Q: The target is UDP-3-O-acylglucosamine N-acyltransferase: MEKNKKLVIVGAGELAMIAYEYFTYDSSYEVVGFAVEREYLRETSLYELPIVPFEELEASFAVHQHEAFVAIPASGLNRLRTRLYEAVKEKGYTCATYISSRAFVWRNAKIGDNCFIFEHNTVQPFVEIGNNVILWSGNHIGHRSVIEDNCFLSSHVVVSGYCRIGNSTFIGVNATINDRINVARDCVIASGSLVNKHLQEPERIYYGAPAQELPKKSALKVKF

The starting design is a 64-residue minibinder: RKRLTREEIYEQAREIARDIVEDRRERRKENGNGDDEDDEEEYEEALALALQILQGFRQFQDEY

Co-folded model of the target and the binder:
Amino acid sequence: MEKNKKLVIVGAGELAMIAYEYFTYDSSYEVVGFAVEREYLRETSLYELPIVPFEELEASFAVHQHEAFVAIPASGLNRLRTRLYEAVKEKGYTCATYISSRAFVWRNAKIGDNCFIFEHNTVQPFVEIGNNVILWSGNHIGHRSVIEDNCFLSSHVVVSGYCRIGNSTFIGVNATINDRINVARDCVIASGSLVNKHLQEPERIYYGAPAQELPKKSALKVKF
Amino acid sequence: RKRLTREEIYEQAREIARDIVEDRRERRKENGNGDDEDDEEEYEEALALALQILQGFRQFQDEY
Repeated sequence: MEKNKKLVIVGAGELAMIAYEYFTYDSSYEVVGFAVEREYLRETSLYELPIVPFEELEASFAVHQHEAFVAIPASGLNRLRTRLYEAVKEKGYTCATYISSRAFVWRNAKIGDNCFIFEHNTVQPFVEIGNNVILWSGNHIGHRSVIEDNCFLSSHVVVSGYCRIGNSTFIGVNATINDRINVARDCVIASGSLVNKHLQEPERIYYGAPAQELPKKSALKVKF
Repeated sequence: RKRLTREEIYEQAREIARDIVEDRRERRKENGNGDDEDDEEEYEEALALALQILQGFRQFQDEY
């Protein structure tokens, strides 16, 4: 594929290496470097490309000559990725979105910036996906559903039609959301759950089939 | 910041498991169902569930 845009990836972990592979071999972006916050900087190169301090990003990669992509997974219920994404935008960068050539995305779906949509996702008509959303492999996003900003969907999630998935929510592998369901912001839906009713309480963990609220533990306080 | 150690994850799982068992006990009392004094099997099942929940999130964590 012809390369006509330069990209710097924020992050140097596993998702950053995956983003390098997908942007390099399945997009028009040329990845030219990586950035990591100085406190966490350990190596000076990855894929024989420079890793620079995030605090010096603009000096290394001119804002008007490069786009950025923040490749951080779900740490802190998406807070690390969100903080870095906002910082990149505050520096003035345009953030790229990756959509796999092996995904089905209908022509009238709307998808924001800094999104990463893996292979075998189905995104049906009239879907709206916000900014800074990660959809791992093989999800189904049903017609007219909304995935709000900063969400992270693992693999093989089914979001049925007319759903709204609240800001920063994490959905575990193979969970199913029935149609016309609203899920509040900052929730964790455990792997394999079947959500058959609205999940209205934010910052909660839900699990099981049918899904039920985990007592006491806040989704914001889960440590990994 | 580093990932939690195996023991730290287990301690979190134990906390979650205790909360699950207590919540189930409270629900049984509200519904008029009895509770027994030997809940070891229920606790072990809750612990396994808590670990499964936590493990499902861990695979998507990354540090710089």

Where do they meet?

A: Every structure here is computed, and every effect comes from a prediction about the interface, not from a measurement. The binder's first helix runs along target L214 to K217. Its second lays L49, I53, F57 and F60 across a largely hydrophobic target surface that includes Y207, A190, F170 and W136. The binder's tail continues past target S75 to Y40.

Q: The first round makes R1I, L4M, F60M and D62Q. On the target, binder R1 touches Y40, L4 touches K223 and F224, and D62 hydrogen-bonds to S75. Binder F60 sits against target W136, F152, S154 and F170. Do the swaps strengthen or weaken the complex?

A: Neither, by prediction, so the start remains the running best. Binder M60 shifts to target A74, L77, F170, V188 and F224, while Q62 keeps the backbone bond to target S75. Binder E63 gains bonds to the target backbone at E14 and L15, perhaps offsetting the lost aromatic packing.

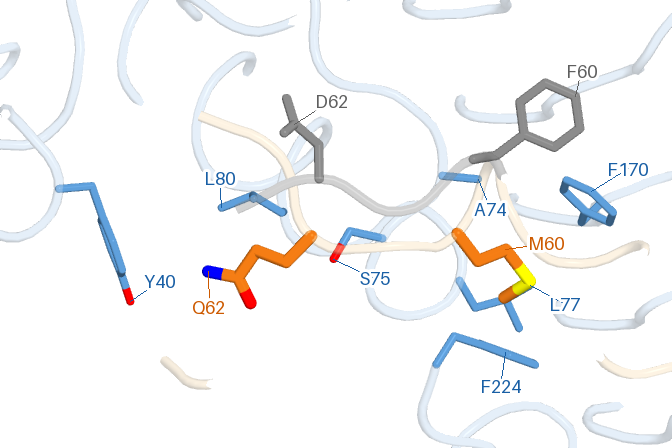
F60M and D62Q near target A74, S75 and F170, with the old binder laid onto the new pose, old side chains gray, new ones orange and target residues blue. In every panel, a dashed line is a polar contact in that particular model; the discussion ignores those that don't recur across predictions.

Q: Next come R1K, L4I and L49F, where the old residues touch target Y40, the K223 and F224 pair, and Y207, respectively. What is the predicted consequence for engagement?

A: Probably weaker engagement. Binder K1 and I4 keep those partners, but F49 has no stable contact. Losing its packing against target Y207 may be the cost, though the swaps aren't separated.

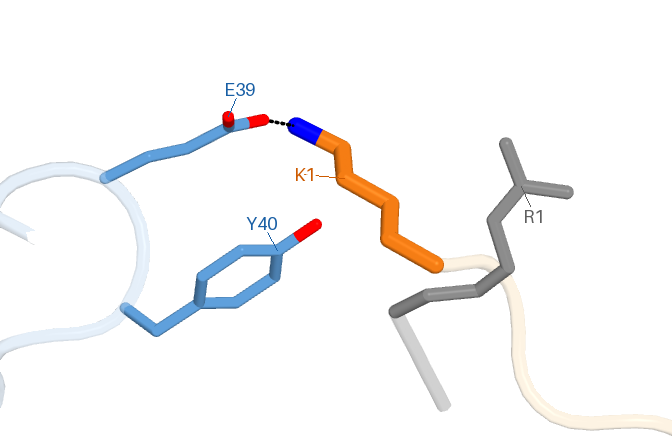
R1K beside target E39 and Y40.

Q: Take R3W, R24Y, F60L and Q61L. Binder R3 and R24 graze target F224 and Y207, F60 occupies the aromatic patch, and Q61 rests on target F224. In which direction does this push binding?

A: Downward, in the prediction. The binder can't be placed reliably, so contacts offer no explanation.

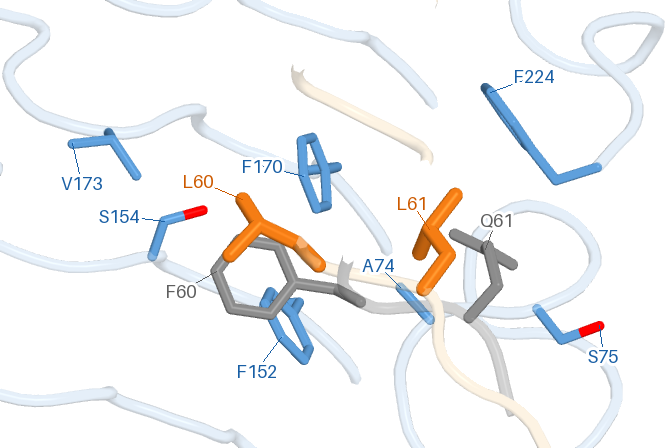
F60L and Q61L with target S75, F152, F170 and F224.

Q: Consider E15Y, L54D, F60I and E63K. Besides F60's packing, binder E15 has a salt bridge to target K217, L54 brushes target V222 and F224, and E63 brushes target G13. Would this hurt the grip?

A: Yes, predicted binding falls sharply, and the pose is uncertain. A charge near hydrophobic target residues or a branched replacement for the ring could be responsible, but neither is tested alone.

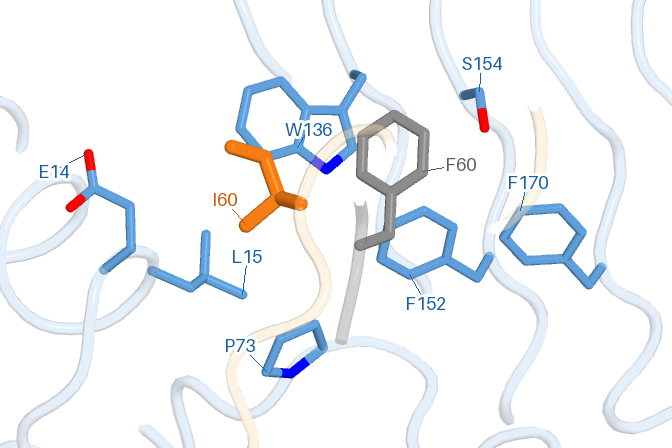
F60I with target W136, F152, S154 and F170.

Q: Binder D19 forms a salt bridge with target K216. What happens to binding with D19E?

A: It likely stays put. The longer glutamate lies along target L214 to K216 and hydrogen-bonds to the backbone of K216 and K217. That looks like an even exchange for the salt bridge.

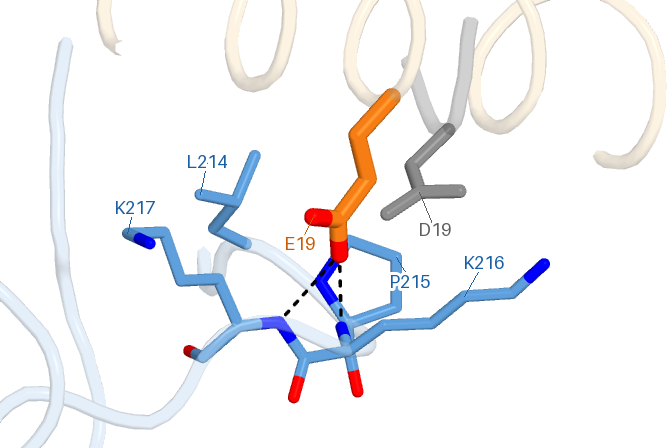
D19E beside target L214, P215, K216 and K217.

Q: Binder L4 leans on target K223 and F224. Is L4N a stronger or weaker binder than the running best?

A: Neither, it is predicted to be about on par. N4 hydrogen-bonds to the backbone of both residues, suggesting that polar contacts can replace greasy ones at this edge.

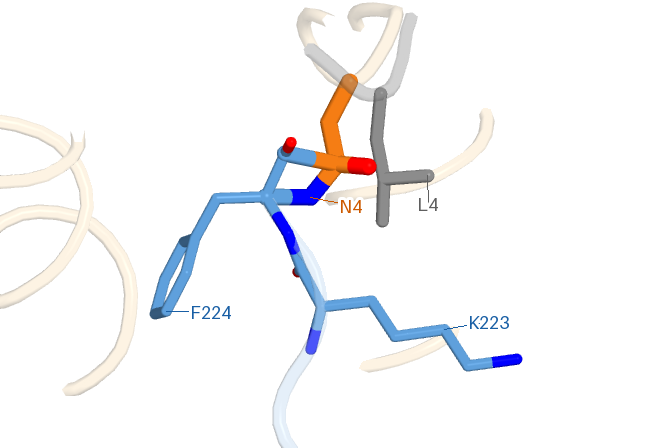
L4N beside target K223 and F224.

Q: Now E15I, D23E and R58E. Binder E15 pairs with target K217, D23 touches target P215, and R58 skims target F224. Does the complex strengthen or weaken?

A: It is predicted to weaken. Binder I15 loses the salt bridge, while E23 and E58 keep similar contacts. The lost pairing might contribute, but so might the charge reversal at binder position 58.

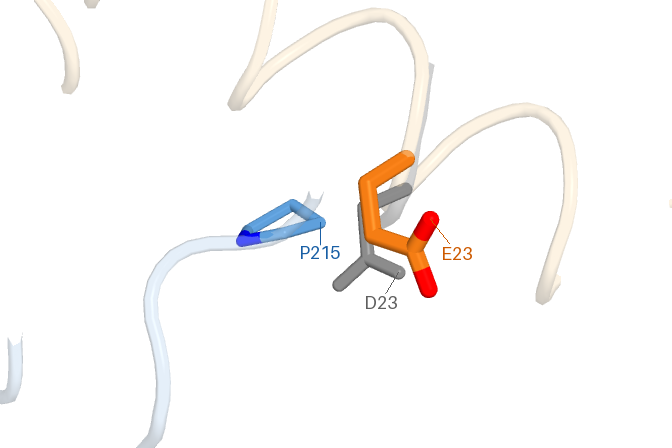
D23E beside target P215.

Q: The next round makes I20L, D62N and Y64E. Binder I20 meets target L214 and P215, D62 bonds to target S75, and Y64 nestles among target V36, Y40, I72 and L80, bonding to E37. What do you expect for engagement?

A: Probably no change, leaving the start as the running best. Binder L20 keeps its partners, and N62 loses its bond. E64 gives up most of the ring's packing and sits near the like-charged target E37, but gains a backbone bond to target G13. The tyrosine seems less important than its contacts suggest.

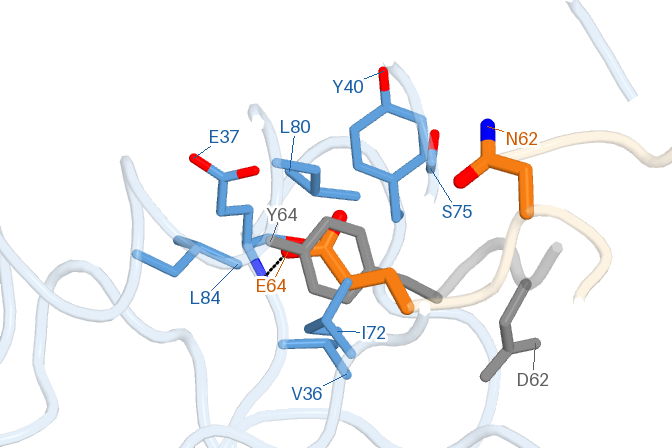
Y64E and D62N with target E37, Y40, S75 and L80.

Q: Binder G56, in the second helix, hardly reaches target F170 and S191. Which way does G56S push binding?

A: Upward, by prediction, and it becomes the running best. S56 fits against target A190 and S191, hydrogen-bonding to both the backbone and side chain of S191. This lone swap earns the credit, probably because a small hydroxyl fills a gap beside polar partners. Replacing glycine may also steady the helix.

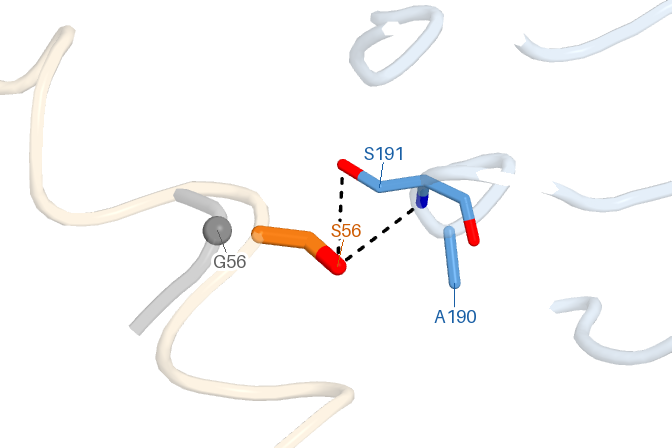
G56S beside target A190 and S191.

Q: On top of that come F57V, D62E and Y64Q. Binder F57 covers target F170, V188 and F224, D62 now touches target P73, and Y64 lies by target Y40 and bonds to E37. Would these hurt the grip?

A: No, they are predicted to improve it, and all three carry forward. Binder V57 keeps the same partners, and Q64 still bonds to target E37. E62 reaches the target backbone at E14 and L15, at the start of a helix. Exposed amides at such a spot suit a carboxylate, so the extra reach plausibly helps, though its share isn't isolated.

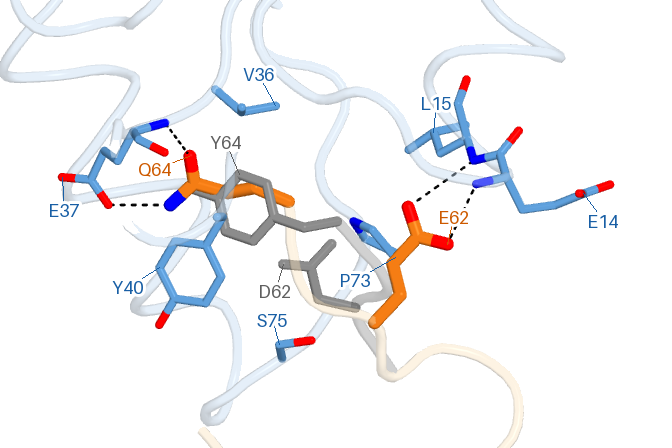
Y64Q and D62E with target E14, L15, E37, Y40 and P73.

Q: Binder N33 sits in the loop between the helices, without lasting target contact. What happens to binding with N33E?

A: It likely stays where it is. E33 finds no steady partner either, as expected away from the interface.

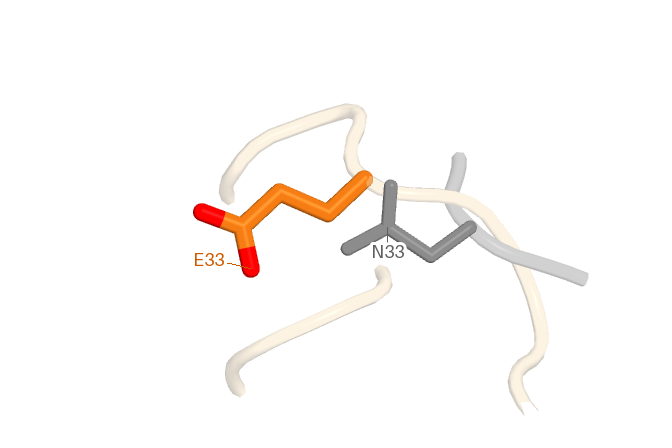
N33E, with no target residue close enough to draw.

Q: What about I20T, D23P and S56Q? The old residues meet target L214, P215, and the A190 and S191 pair, respectively. Stronger or weaker than the running best?

A: Far weaker in the prediction, with no dependable pose. Proline may disrupt the first helix, threonine offers less hydrophobic surface, and glutamine may crowd the space serine fits. Any of these could contribute.

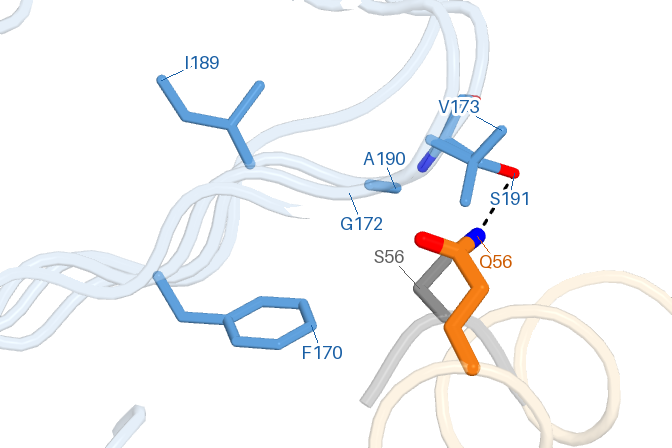
S56Q with target F170, V173, A190 and S191.

Q: Next are R27K, Q52N, F60Y and Q61E. Binder R27 has no regular partner, Q52 bonds to the backbone of target S191, F60 fills the aromatic patch, and Q61 touches target F224. Do they strengthen or weaken the complex?

A: They strengthen it, as modelled, and all four join the running best. Binder Y60 keeps the ring against target W136, F152, S154 and F170, and N52 keeps its bond. E61 moves to target S75, and K27 grazes target Q212. These modest changes don't reveal which swap matters.

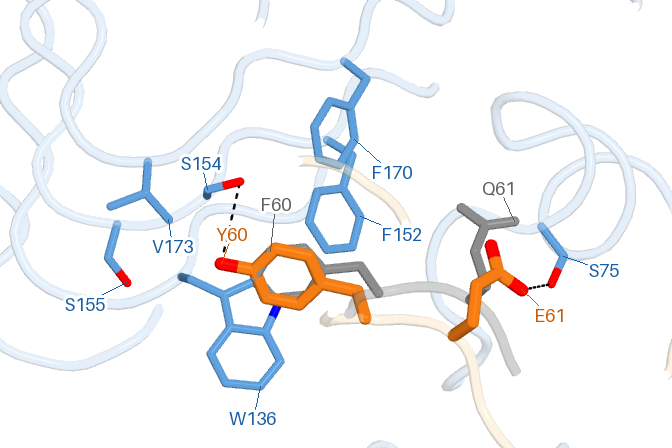
F60Y and Q61E with target S75, W136, F152 and F170.

Q: Then E15H, R24W and E26K. Binder E15 pairs with target K217, R24 skims target Y207, and E26 has no steady partner. What is the forecast for engagement?

A: Probably no change. Binder H15 only brushes target K217, W24 makes glancing contacts, and K26 stays free. The salt bridge at binder position 15 therefore looks dispensable here, which cautions against blaming E15I for the earlier decline.

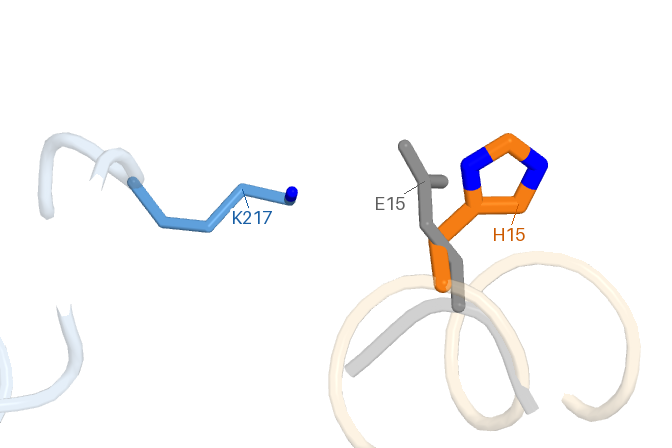
E15H beside target K217.

Q: Binder L54 now rests against target F224. In which direction does L54I move binding?

A: Nowhere, according to the prediction. I54 draws back to a light touch, so close packing there seems optional.

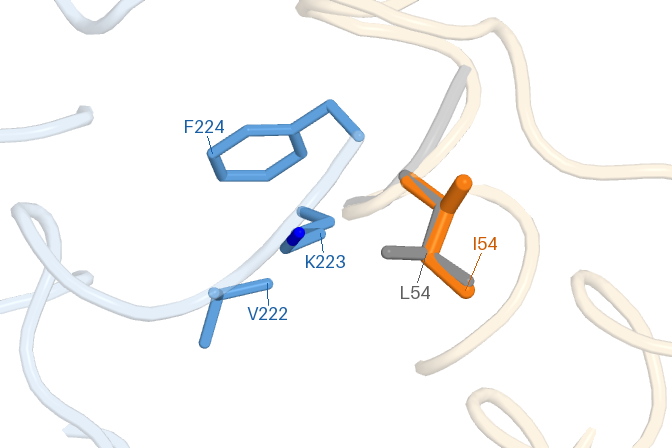
L54I with target V222, K223 and F224.

Q: Consider I20A, K27F, L49M and S56A. Binder I20 touches target Y207 and L214, K27 grazes target Q212, L49 meets target Y207, and S56 bonds to target S191. Would the grip suffer?

A: Yes, predicted binding drops steeply, and the placement is too uncertain to read. The alanines remove hydrophobic bulk and a bonding hydroxyl, a plausible cost, but the other swaps may share the blame.

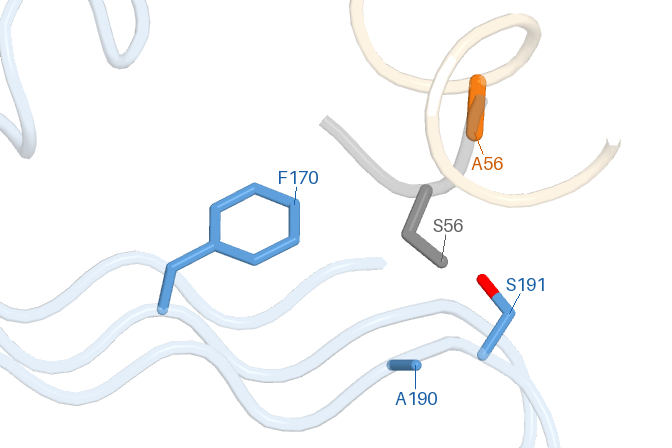
S56A near target F170, A190 and S191, with the variant laid onto the earlier design's pose.

Q: Binder D19 now forms salt bridges with target K216 and K217. What happens to binding with D19I?

A: It likely holds level. I19 lies against target L214, P215 and K217, so packing apparently compensates for charge pairing. Together with D19E, this suggests a tolerant position.

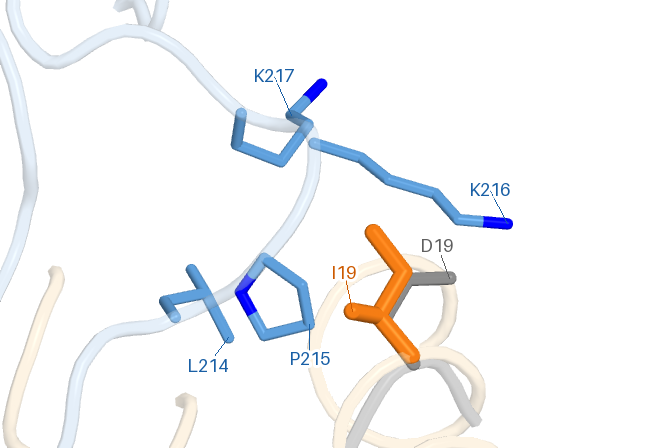
D19I beside target L214, P215, K216 and K217.

Q: Binder E63, in the tail, has no persistent target contact. Is E63P stronger or weaker than the running best?

A: Neither, it is computed to be about equal and isn't kept. P63 just skims target I72 and L80, probably too lightly to matter.

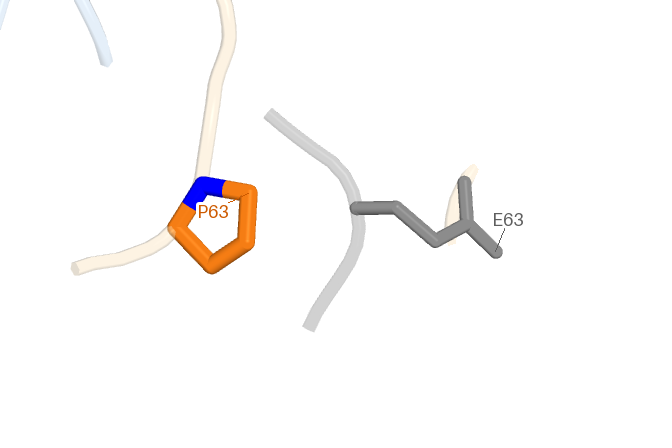
E63P, with the old binder laid onto the new pose and no target residue close enough to draw.

Q: Which design comes out best overall?

A: The one combining G56S, then F57V, D62E and Y64Q, then R27K, Q52N, F60Y and Q61E. It is predicted to bind far better than the start, with a confidently modelled interface: RKRLTREEIYEQAREIARDIVEDRREKRKENGNGDDEDDEEEYEEALALALNILQSVRQYEEEQ

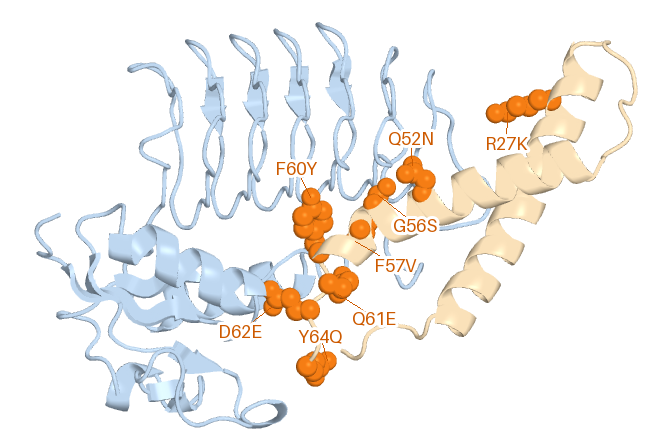
The whole final complex, with the target pale blue, the binder pale orange and side chains that differ from the start as orange spheres.

Q: So what does this target want from a binder?

A: The predictions favor a second helix that combines hydrophobic packing with well-placed polar groups. The clearest evidence is for serine at binder position 56, bonding to target S191, with N52 bonding alongside. At position 57, valine is enough to cover target F170, V188 and F224. At 60, an aromatic ring suits target W136, F152 and F170, although methionine is tolerated in one combination. Binder L49, I53 and an isoleucine or leucine at 20 cover the region around target Y207 and L214.

In the tail, the favored design has glutamate at 62 reaching the backbone of target E14 and L15, and needs no ring at 64. Acidic residues on the first helix face target K216 and K217, but the salt bridges from binder positions 15 and 19 each appear replaceable.

The predictions disfavor combinations that shrink binder position 20, replace L49, put alanine or glutamine at 56, or put leucine or isoleucine at 60. The same goes for proline at 23 and acids at 54 or 58. All of these warnings come from grouped swaps, so they mark risks whose individual costs remain unknown.